Editing a minibinder against head decoration protein

A tyrosine in a loop near the start of the target, head decoration protein, met both helices of a 63-residue minibinder. The rest of the site spread over neighboring loops and strands. All structures and binding effects described here came from computational prediction, and none was measured in a laboratory.

Target sequence: MTYVEELQGVHYDELIGGTAVTPIIKNVTLSGVTKDTDLARGTLLALAPTTGKYSVLVKPTGTANDTMIAKAVLAKAVHQDGSGDLVVPVYIAGMFNREKLIVPAEDTVEVHEEELRDVGIYLTSVKA

Starting binder sequence: SKFFLNIIANILEKIIDYIYIYFKKKIEEEGGDVEKKEKELRDFIFQLDGIKDIFLYKLKQNL

Predicted complex (target, then binder):
């Protein structure tokens, strides 16, 4: 007998918001994640064009840089138990429900909507 | 229902984990260019995760 009815460990989330734009998953290098950090699926990520490495999105400030521009969505939760870079799946295109995306503290997903659209990531809503 | 979707999601995740473990063991047993083979396996597993997401979304739309 199994406890599949418990559903405490695994549940369908509502990250995918449509398939009119097909989600595209890519295996990427994620840098700058400190030890004992847990990153949830749906976390917005930035891209360093000079290194080709992704990093956790940083809230925009007056002195903008590439870490403040959202380029991808973390596709699967990850835990950093040590040091160094992680290899993770990310969505680089697709349609995602805005309510399920994770941004830095005191940031909003709406601030990043245009830059996400520029790379083929479109925001939808779970609300009717 | 959401209960049904959660059951299917759990089953698919376990299948993908089993596929990964099985082929990772086979790669280690066969040897050769293990690093290249493991990268290819990891890329394949991530693609399966993406397919799972699309499948679950479409299943929800038809319930």
């Amino acid at each position: 007998m199994t406890y599949v009815e418990e559903l405490q460990g695994v549940h369908y989330d509502e990250l995918i918001g449509g398939t009119a734009v097909t989600p595209i998953i890519k295996n990427v290098t994620l840098s700058g994640v400190t030890k004992d950090t847990d990153l949830a699926r749906g976390t917005l990520l930035a891209l360093a064009p000079t290194t080709g490495k992704y990093s956790v999105l940083v809230k925009p400030t007056g002195t903008a840089n590439d870490t403040m521009i959202a380029k991808a969505v973390l596709a699967k939760a990850v835990h950093q138990d040590g040091s160094g870079d992680l290899v993770v799946p990310v969505y680089i295109a697709g349609m995602f429900n805005r309510e399920k995306l994770i941004v830095p503290a005191e940031d909003t997903v709406e601030v990043h909507e245009e830059e996400l659209r520029d790379v083929g990531i479109y925001l939808t809503s779970v609300k009717a | 229902s959401k209960f049904f979707l959660n059951i299917i999601a759990n089953i698919l995740e376990k299948i993908i984990d089993y596929i990964y473990i099985y082929f990772k063991k086979k790669i280690e047993e066969e040897g050769g260019d293990v690093e290249k083979k493991e990268k290819e396996l990891r890329d394949f597993i991530f693609q399966l995760d993406g397919i799972k997401d699309i499948f679950l979304y479409k299943l929800k739309q038809n319930l």

Each design added one edit to the working design, meaning the best binder predicted so far, and was compared with it. An edit was carried forward only if it improved the prediction.

1. Lys60 to Ser shortened a residue in the binder's second helix that lay against that tyrosine, target Tyr12, and formed a salt bridge with target Glu14. With this edit made, predicted binding went up. Ser60 gave up the salt bridge but stayed against Tyr12 and hydrogen-bonded to it, suggesting that a small hydroxyl suited this spot. The edit was kept.

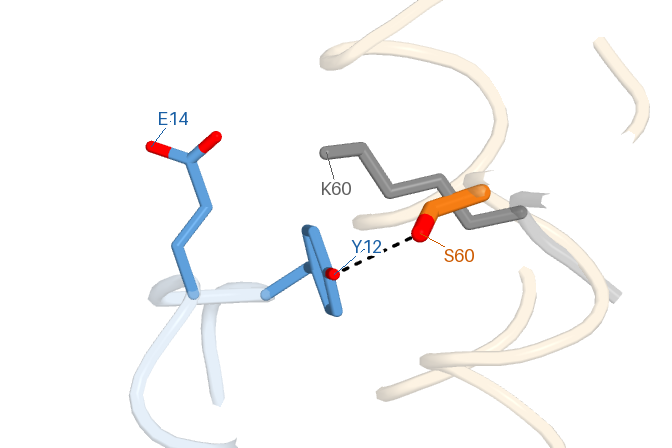
Lys60 to Ser, with the old side chain in gray, the new one in orange, and target Tyr12 and Glu14 in blue. Throughout, dashed lines are the polar contacts of just the one model drawn; the discussion ignores those that don't recur across predictions.

2. Gln47 to Leu replaced a second-helix amide that hydrogen-bonded to the backbone of target Ile25. With leucine in place, the binder was predicted to bind less well. Leu47 found no lasting partner on the target, so a polar contact was probably lost with nothing gained in return.

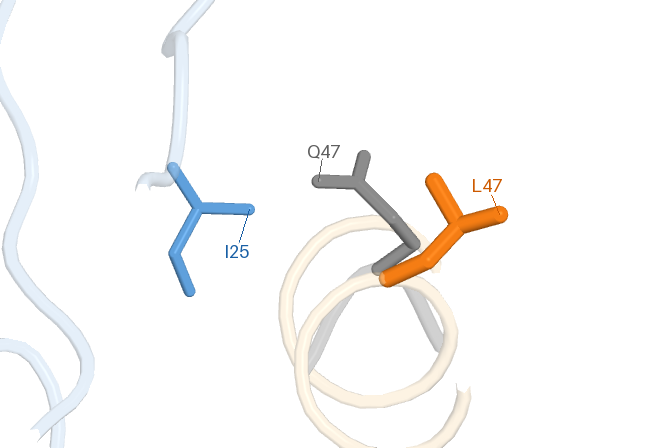
Gln47 to Leu, shown with target Ile25.

3. Ala9 to Gln lengthened a first-helix residue that grazed target Val10 and Tyr12. Against the target, this variant was predicted to be about as good a binder as the working design. Gln9 rested on Val10, but the fuller contact apparently added little, and alanine stayed.

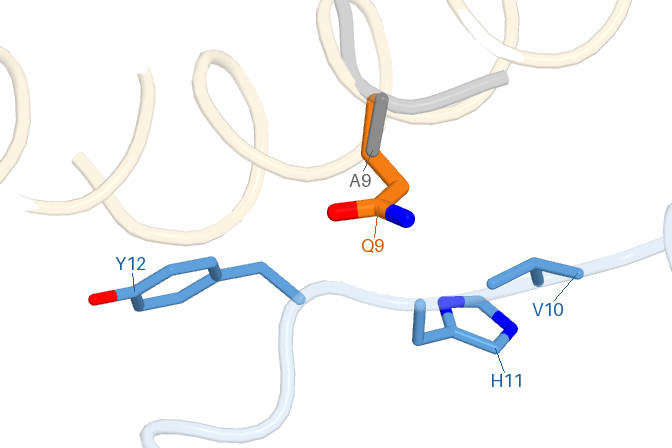
Ala9 to Gln, with target Val10, His11 and Tyr12.

4. Asp43 to Tyr exchanged a second-helix carboxylate that touched target Asn27 and hydrogen-bonded to it. Under this edit, the modelled interface became weaker. Tyr43 made no consistent contact with the target, probably because its long, rigid side chain could not place a polar group where aspartate had.

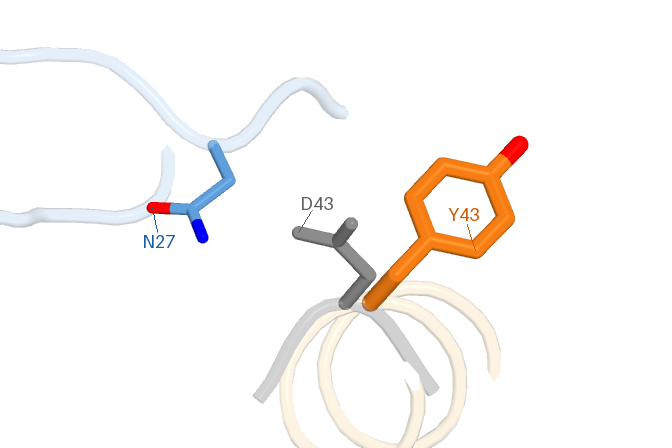
Asp43 to Tyr, shown with target Asn27.

5. Gly50 to Arg put a long side chain midway along the second helix, where glycine had only brushed target Ile25 and Tyr91. Through this edit, predicted affinity rose sharply. Arg50 lay against both residues and hydrogen-bonded to target Thr22 and the backbone of target Pro23. Binder Phe46 gained contact with Ile25, while binder Gln47 lost its bond there. Arginine likely filled an empty space with its hydrocarbon stem and anchored its polar tip beyond. It joined Ser60 in the working design.

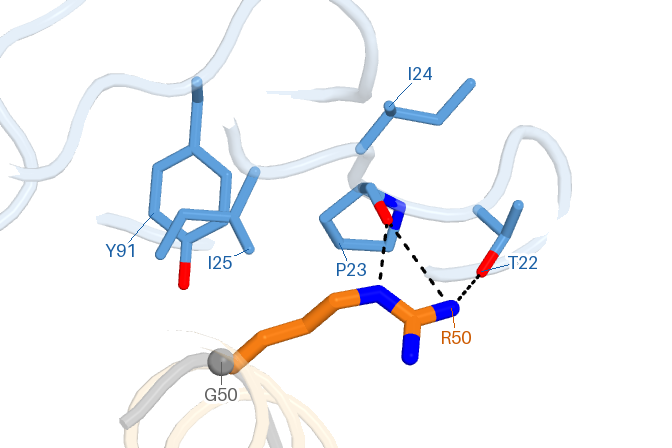
Gly50 to Arg, with target Thr22, Pro23, Ile24, Ile25 and Tyr91.

6. Phe3 to Tyr added a hydroxyl to a first-helix ring that had no regular contact with the target. With tyrosine in place, the binder was expected to bind about the same. Tyr3 did not engage the target either, which probably explained the result, and the edit was dropped.

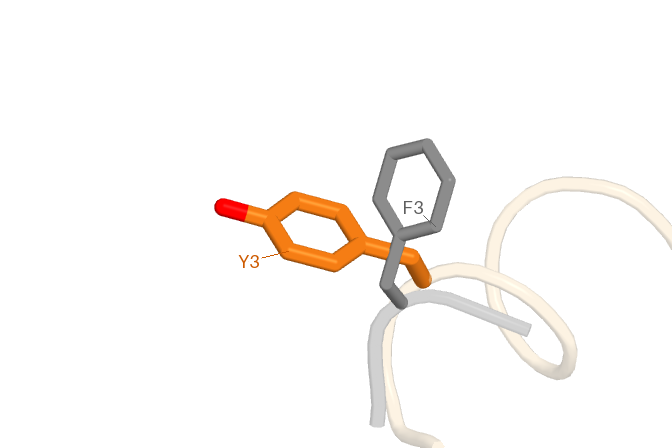
Phe3 to Tyr, with no target residue near enough to draw.

7. Glu13 to Lys reversed the charge of a first-helix residue that lightly touched target Val10 and Lys76. This variant was predicted to be a worse binder than the working design. Lys13 leaned on Val10, but placing a positive charge near Lys76 may have turned a mild attraction into repulsion.

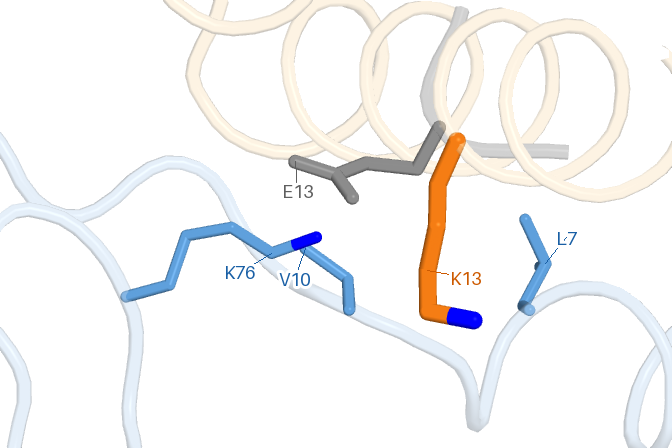
Glu13 to Lys, with target Leu7, Val10 and Lys76.

8. Phe46 to Tyr extended a second-helix ring nestled among target Ile25, Asn27, Val88 and Pro89. Under this edit, the computed interface became neither clearly stronger nor weaker. Tyr46 kept those contacts and hydrogen-bonded to the backbone of target Val87. That bond may only have repaid the cost of taking the hydroxyl out of water. Phenylalanine stayed.

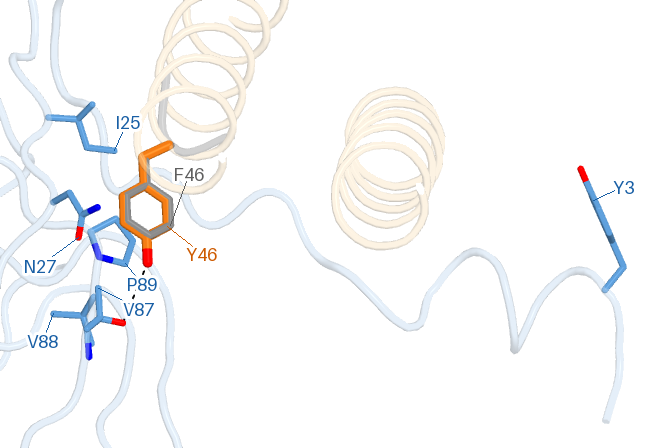
Phe46 to Tyr, with target Ile25, Asn27, Val87, Val88 and Pro89.

9. Arg50 to Leu replaced the side chain that covered target Ile25 and Tyr91 and bonded to target Thr22 and the Pro23 backbone. With the binder so modified, predicted affinity fell steeply. Leu50 touched Pro23, Ile25 and Tyr91 but could form neither hydrogen bond, suggesting that nonpolar bulk alone was not enough here.

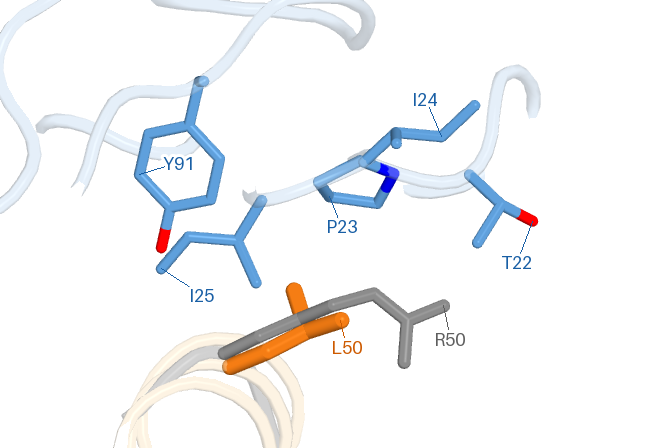
Arg50 to Leu, with target Thr22, Pro23, Ile25 and Tyr91.

10. Glu13 to Ile put a nonpolar group in place of the acid at the fringe of target Val10 and Lys76. When this edit was made, predicted binding went down. Ile13 settled against Val10, and binder Lys52 came near the similarly charged target Arg41. Since lysine and isoleucine both fared worse, the negative charge at position 13 probably mattered more than contact with Val10.

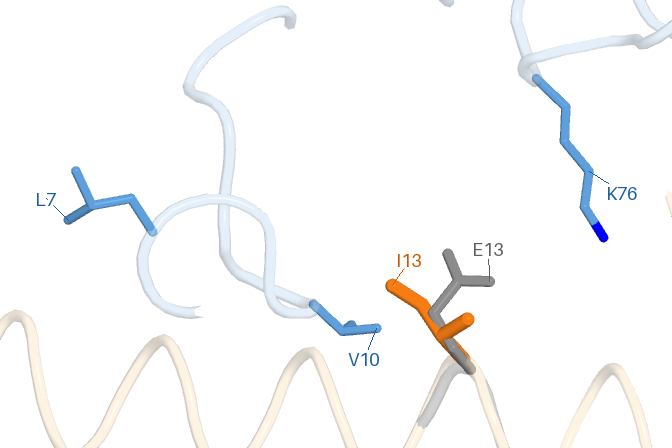
Glu13 to Ile, with target Leu7, Val10 and Lys76.

11. Phe46 to Arg swapped the ring lying among target Ile25, Asn27, Val88 and Pro89 for a flexible, charged chain. With arginine in place, the binder was expected to bind worse. Arg46 ran along target Ile25, Lys26 and Asn27 but left Val88 and Pro89, a nonpolar patch that an aromatic ring seemed better shaped to cover.

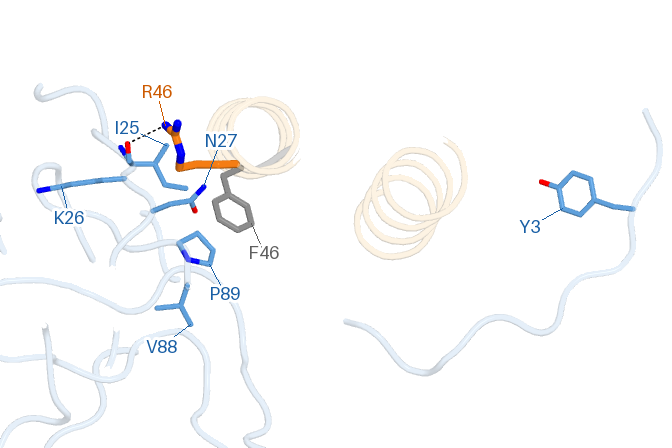
Phe46 to Arg, with target Ile25, Lys26, Asn27, Val88 and Pro89.

12. Ile54 to Phe enlarged a second-helix residue that rested on target Pro23. In the prediction, this variant was a far worse binder than the working design. Phe54 reached target Thr19 as well as Pro23, and binder Lys58 gained a hydrogen bond to Thr19. However, binder Arg50 lost its bonds to target Thr22 and Pro23, so the ring probably crowded its neighbor one helical turn away.

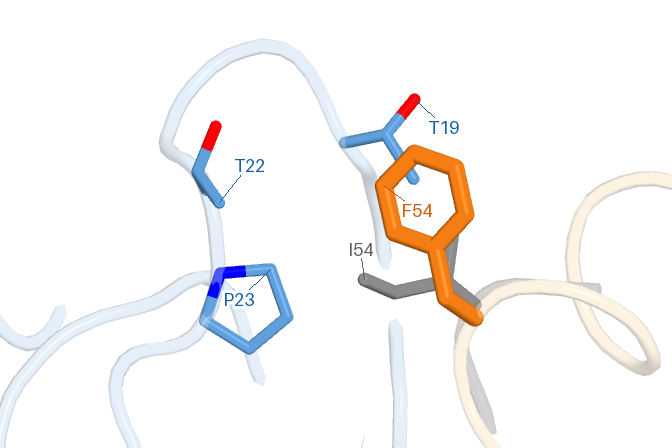
Ile54 to Phe, with target Thr19, Thr22 and Pro23.

13. Asp43 to Leu replaced the hydrogen-bond partner of target Asn27 with a nonpolar residue of similar shape. Under this edit, the predicted interface weakened. Leu43 only skimmed Asn27. Farther off, binder Asn6, Ala9 and Asn10 gained contacts with target His11, while binder Ser60 eased away from target Tyr12. As with tyrosine at position 43, the missing bond to Asn27 was the likeliest cause.

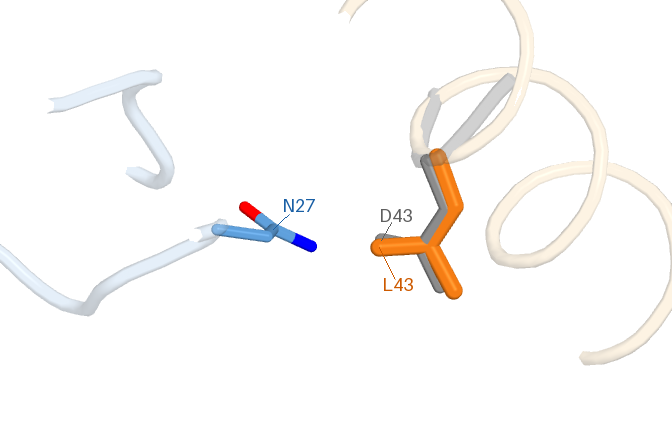
Asp43 to Leu, shown with target Asn27.

14. Arg50 to Tyr put a polar ring where arginine had bonded to target Thr22 and Pro23 and lain against target Ile25 and Tyr91. Through this edit, computed affinity dropped sharply. Tyr50 touched Pro23 and Ile25 and kept the Pro23 backbone bond, but lost Thr22 and Tyr91, while binder Phe46 lost Ile25. A rigid ring apparently could not match arginine's flexible reach and hydrogen bonding.

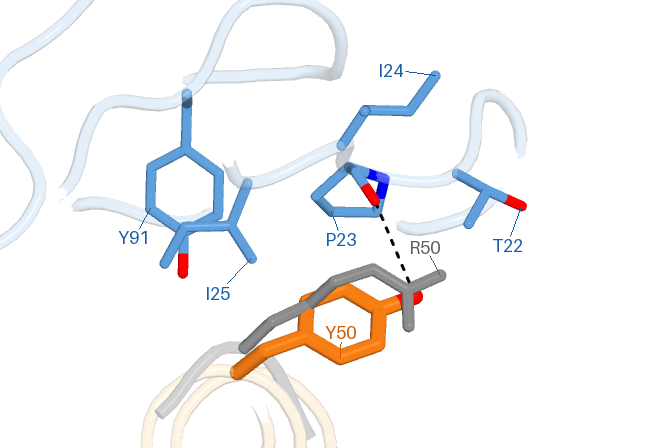
Arg50 to Tyr, with target Thr22, Pro23, Ile25 and Tyr91.

15. Leu56 to Phe enlarged a second-helix residue that sat against target Tyr12. Once the edit was made, predicted binding went down. Phe56 still met Tyr12, and binder Asn6, Ala9 and Asn10 gained contacts with target His11, but binder Ser60 no longer fitted closely against Tyr12. The larger ring may have shifted how this target loop was seated.

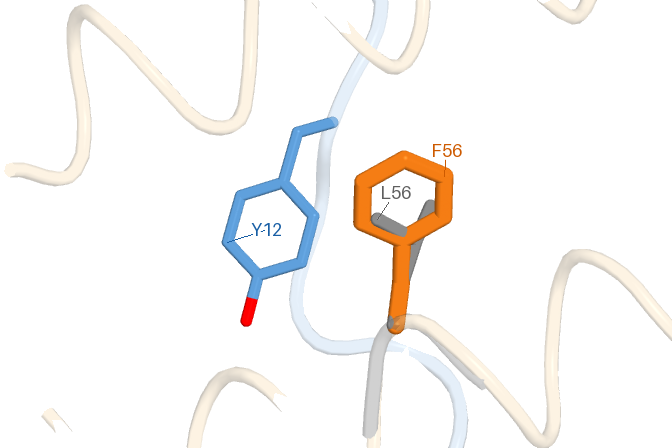
Leu56 to Phe, shown with target Tyr12.

16. Lys52 to Gly removed a second-helix side chain that had no persistent partner on the target. With glycine in place, the binder was predicted to bind about as well as before. Gly52 had no such partner either, so the position seemed to contribute little. The edit was not kept.

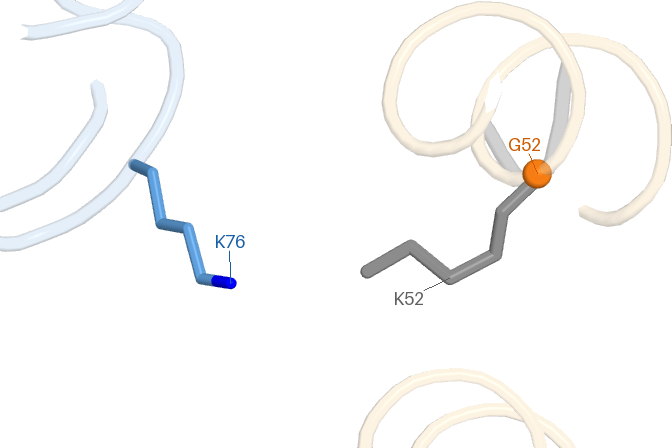
Lys52 to Gly, shown with target Lys76.

17. Asn6 to Leu replaced a first-helix amide that touched target His11 and hydrogen-bonded to the backbone of target Tyr12. This variant was modelled as a much poorer binder than the working design. Leu6 pressed against Tyr12 without that bond, and binder Ser60 lost its hold on Tyr12 altogether. Asparagine probably helped position the loop for both helices.

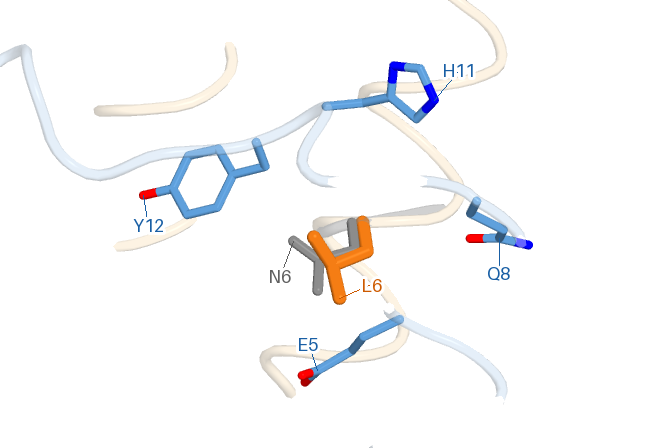
Asn6 to Leu, with target Glu5, Gln8, His11 and Tyr12.

18. Asp53 to Glu lengthened a second-helix acid that touched target Ile16, formed a salt bridge with target Arg41 and hydrogen-bonded to target Tyr91. Under this edit, the predicted interface became far weaker. Glu53 kept Ile16 and Arg41 but lost the Tyr91 bond. Binder Phe46, Arg50 and Ser60 lost close contact with target Val88, Tyr91 and Tyr12 respectively, although the first helix gained contacts at target Gly9 and His11. One extra carbon likely upset the fit across the site.

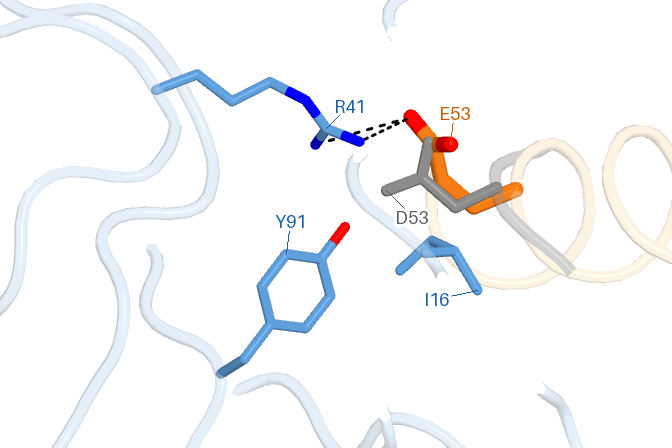
Asp53 to Glu, with target Ile16, Arg41 and Tyr91.

19. Arg42 to Leu removed the charge from a second-helix residue that lay against target Val87. With the binder so modified, predicted affinity rose. Leu42 touched the same valine, so the contacts alone did not explain the gain, though a compact nonpolar side chain may have matched it better. The edit was kept.

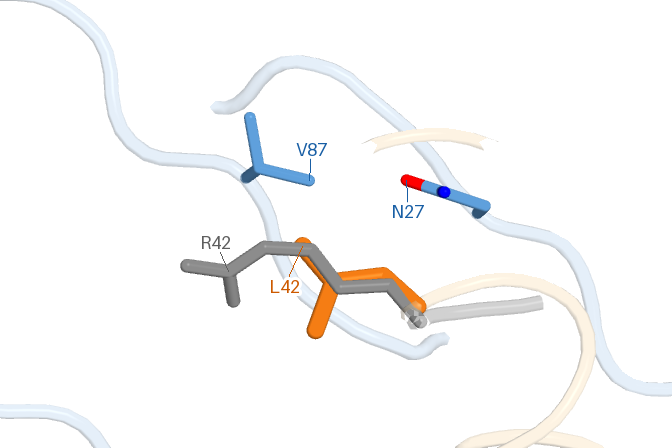
Arg42 to Leu, with target Asn27 and Val87.

The best design overall combined Lys60 to Ser, Gly50 to Arg and Arg42 to Leu. It was predicted to bind far better than the starting binder, and its interface was modelled with confidence.

Final binder sequence: SKFFLNIIANILEKIIDYIYIYFKKKIEEEGGDVEKKEKELLDFIFQLDRIKDIFLYKLSQNL

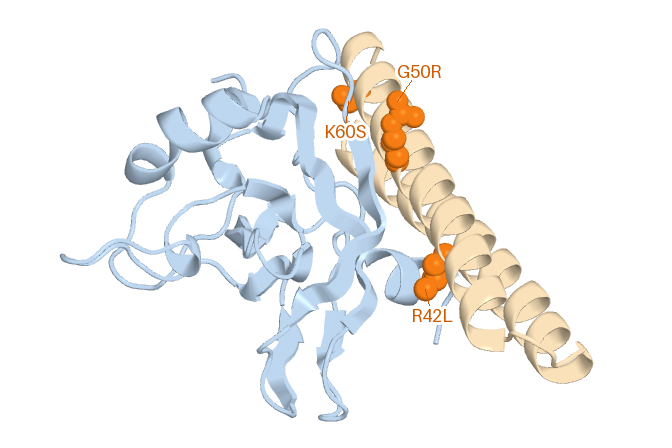
The final complex, with the target in pale blue, the binder in pale orange, and Leu42, Arg50 and Ser60 as orange spheres.

At the center of the interface, the predictions favored binder Arg50, reaching target Thr22 and the Pro23 backbone, beside the short acid Asp53, linking target Arg41 and Tyr91. Along the target's strands, they favored leucine at binder position 42, a small hydrogen-bonding aspartate at 43 and an aromatic ring at 46. Around target Tyr12, they favored binder Asn6, Leu56 and Ser60, and near target Lys76 an acid at binder position 13. Binder Tyr57 covered the target loop from Ile16 to Thr19, and binder Lys2 and Asp17 formed salt bridges with target Glu14 and Lys76, though none of these positions was edited.

The predictions argued against trading hydrogen-bonding side chains for nonpolar ones at binder positions 6, 43 and 50, placing arginine at 46, lengthening the acid at 53, or fitting larger rings at 54 and 56. New contacts seldom made up for disturbing the hydrogen bonds already in place.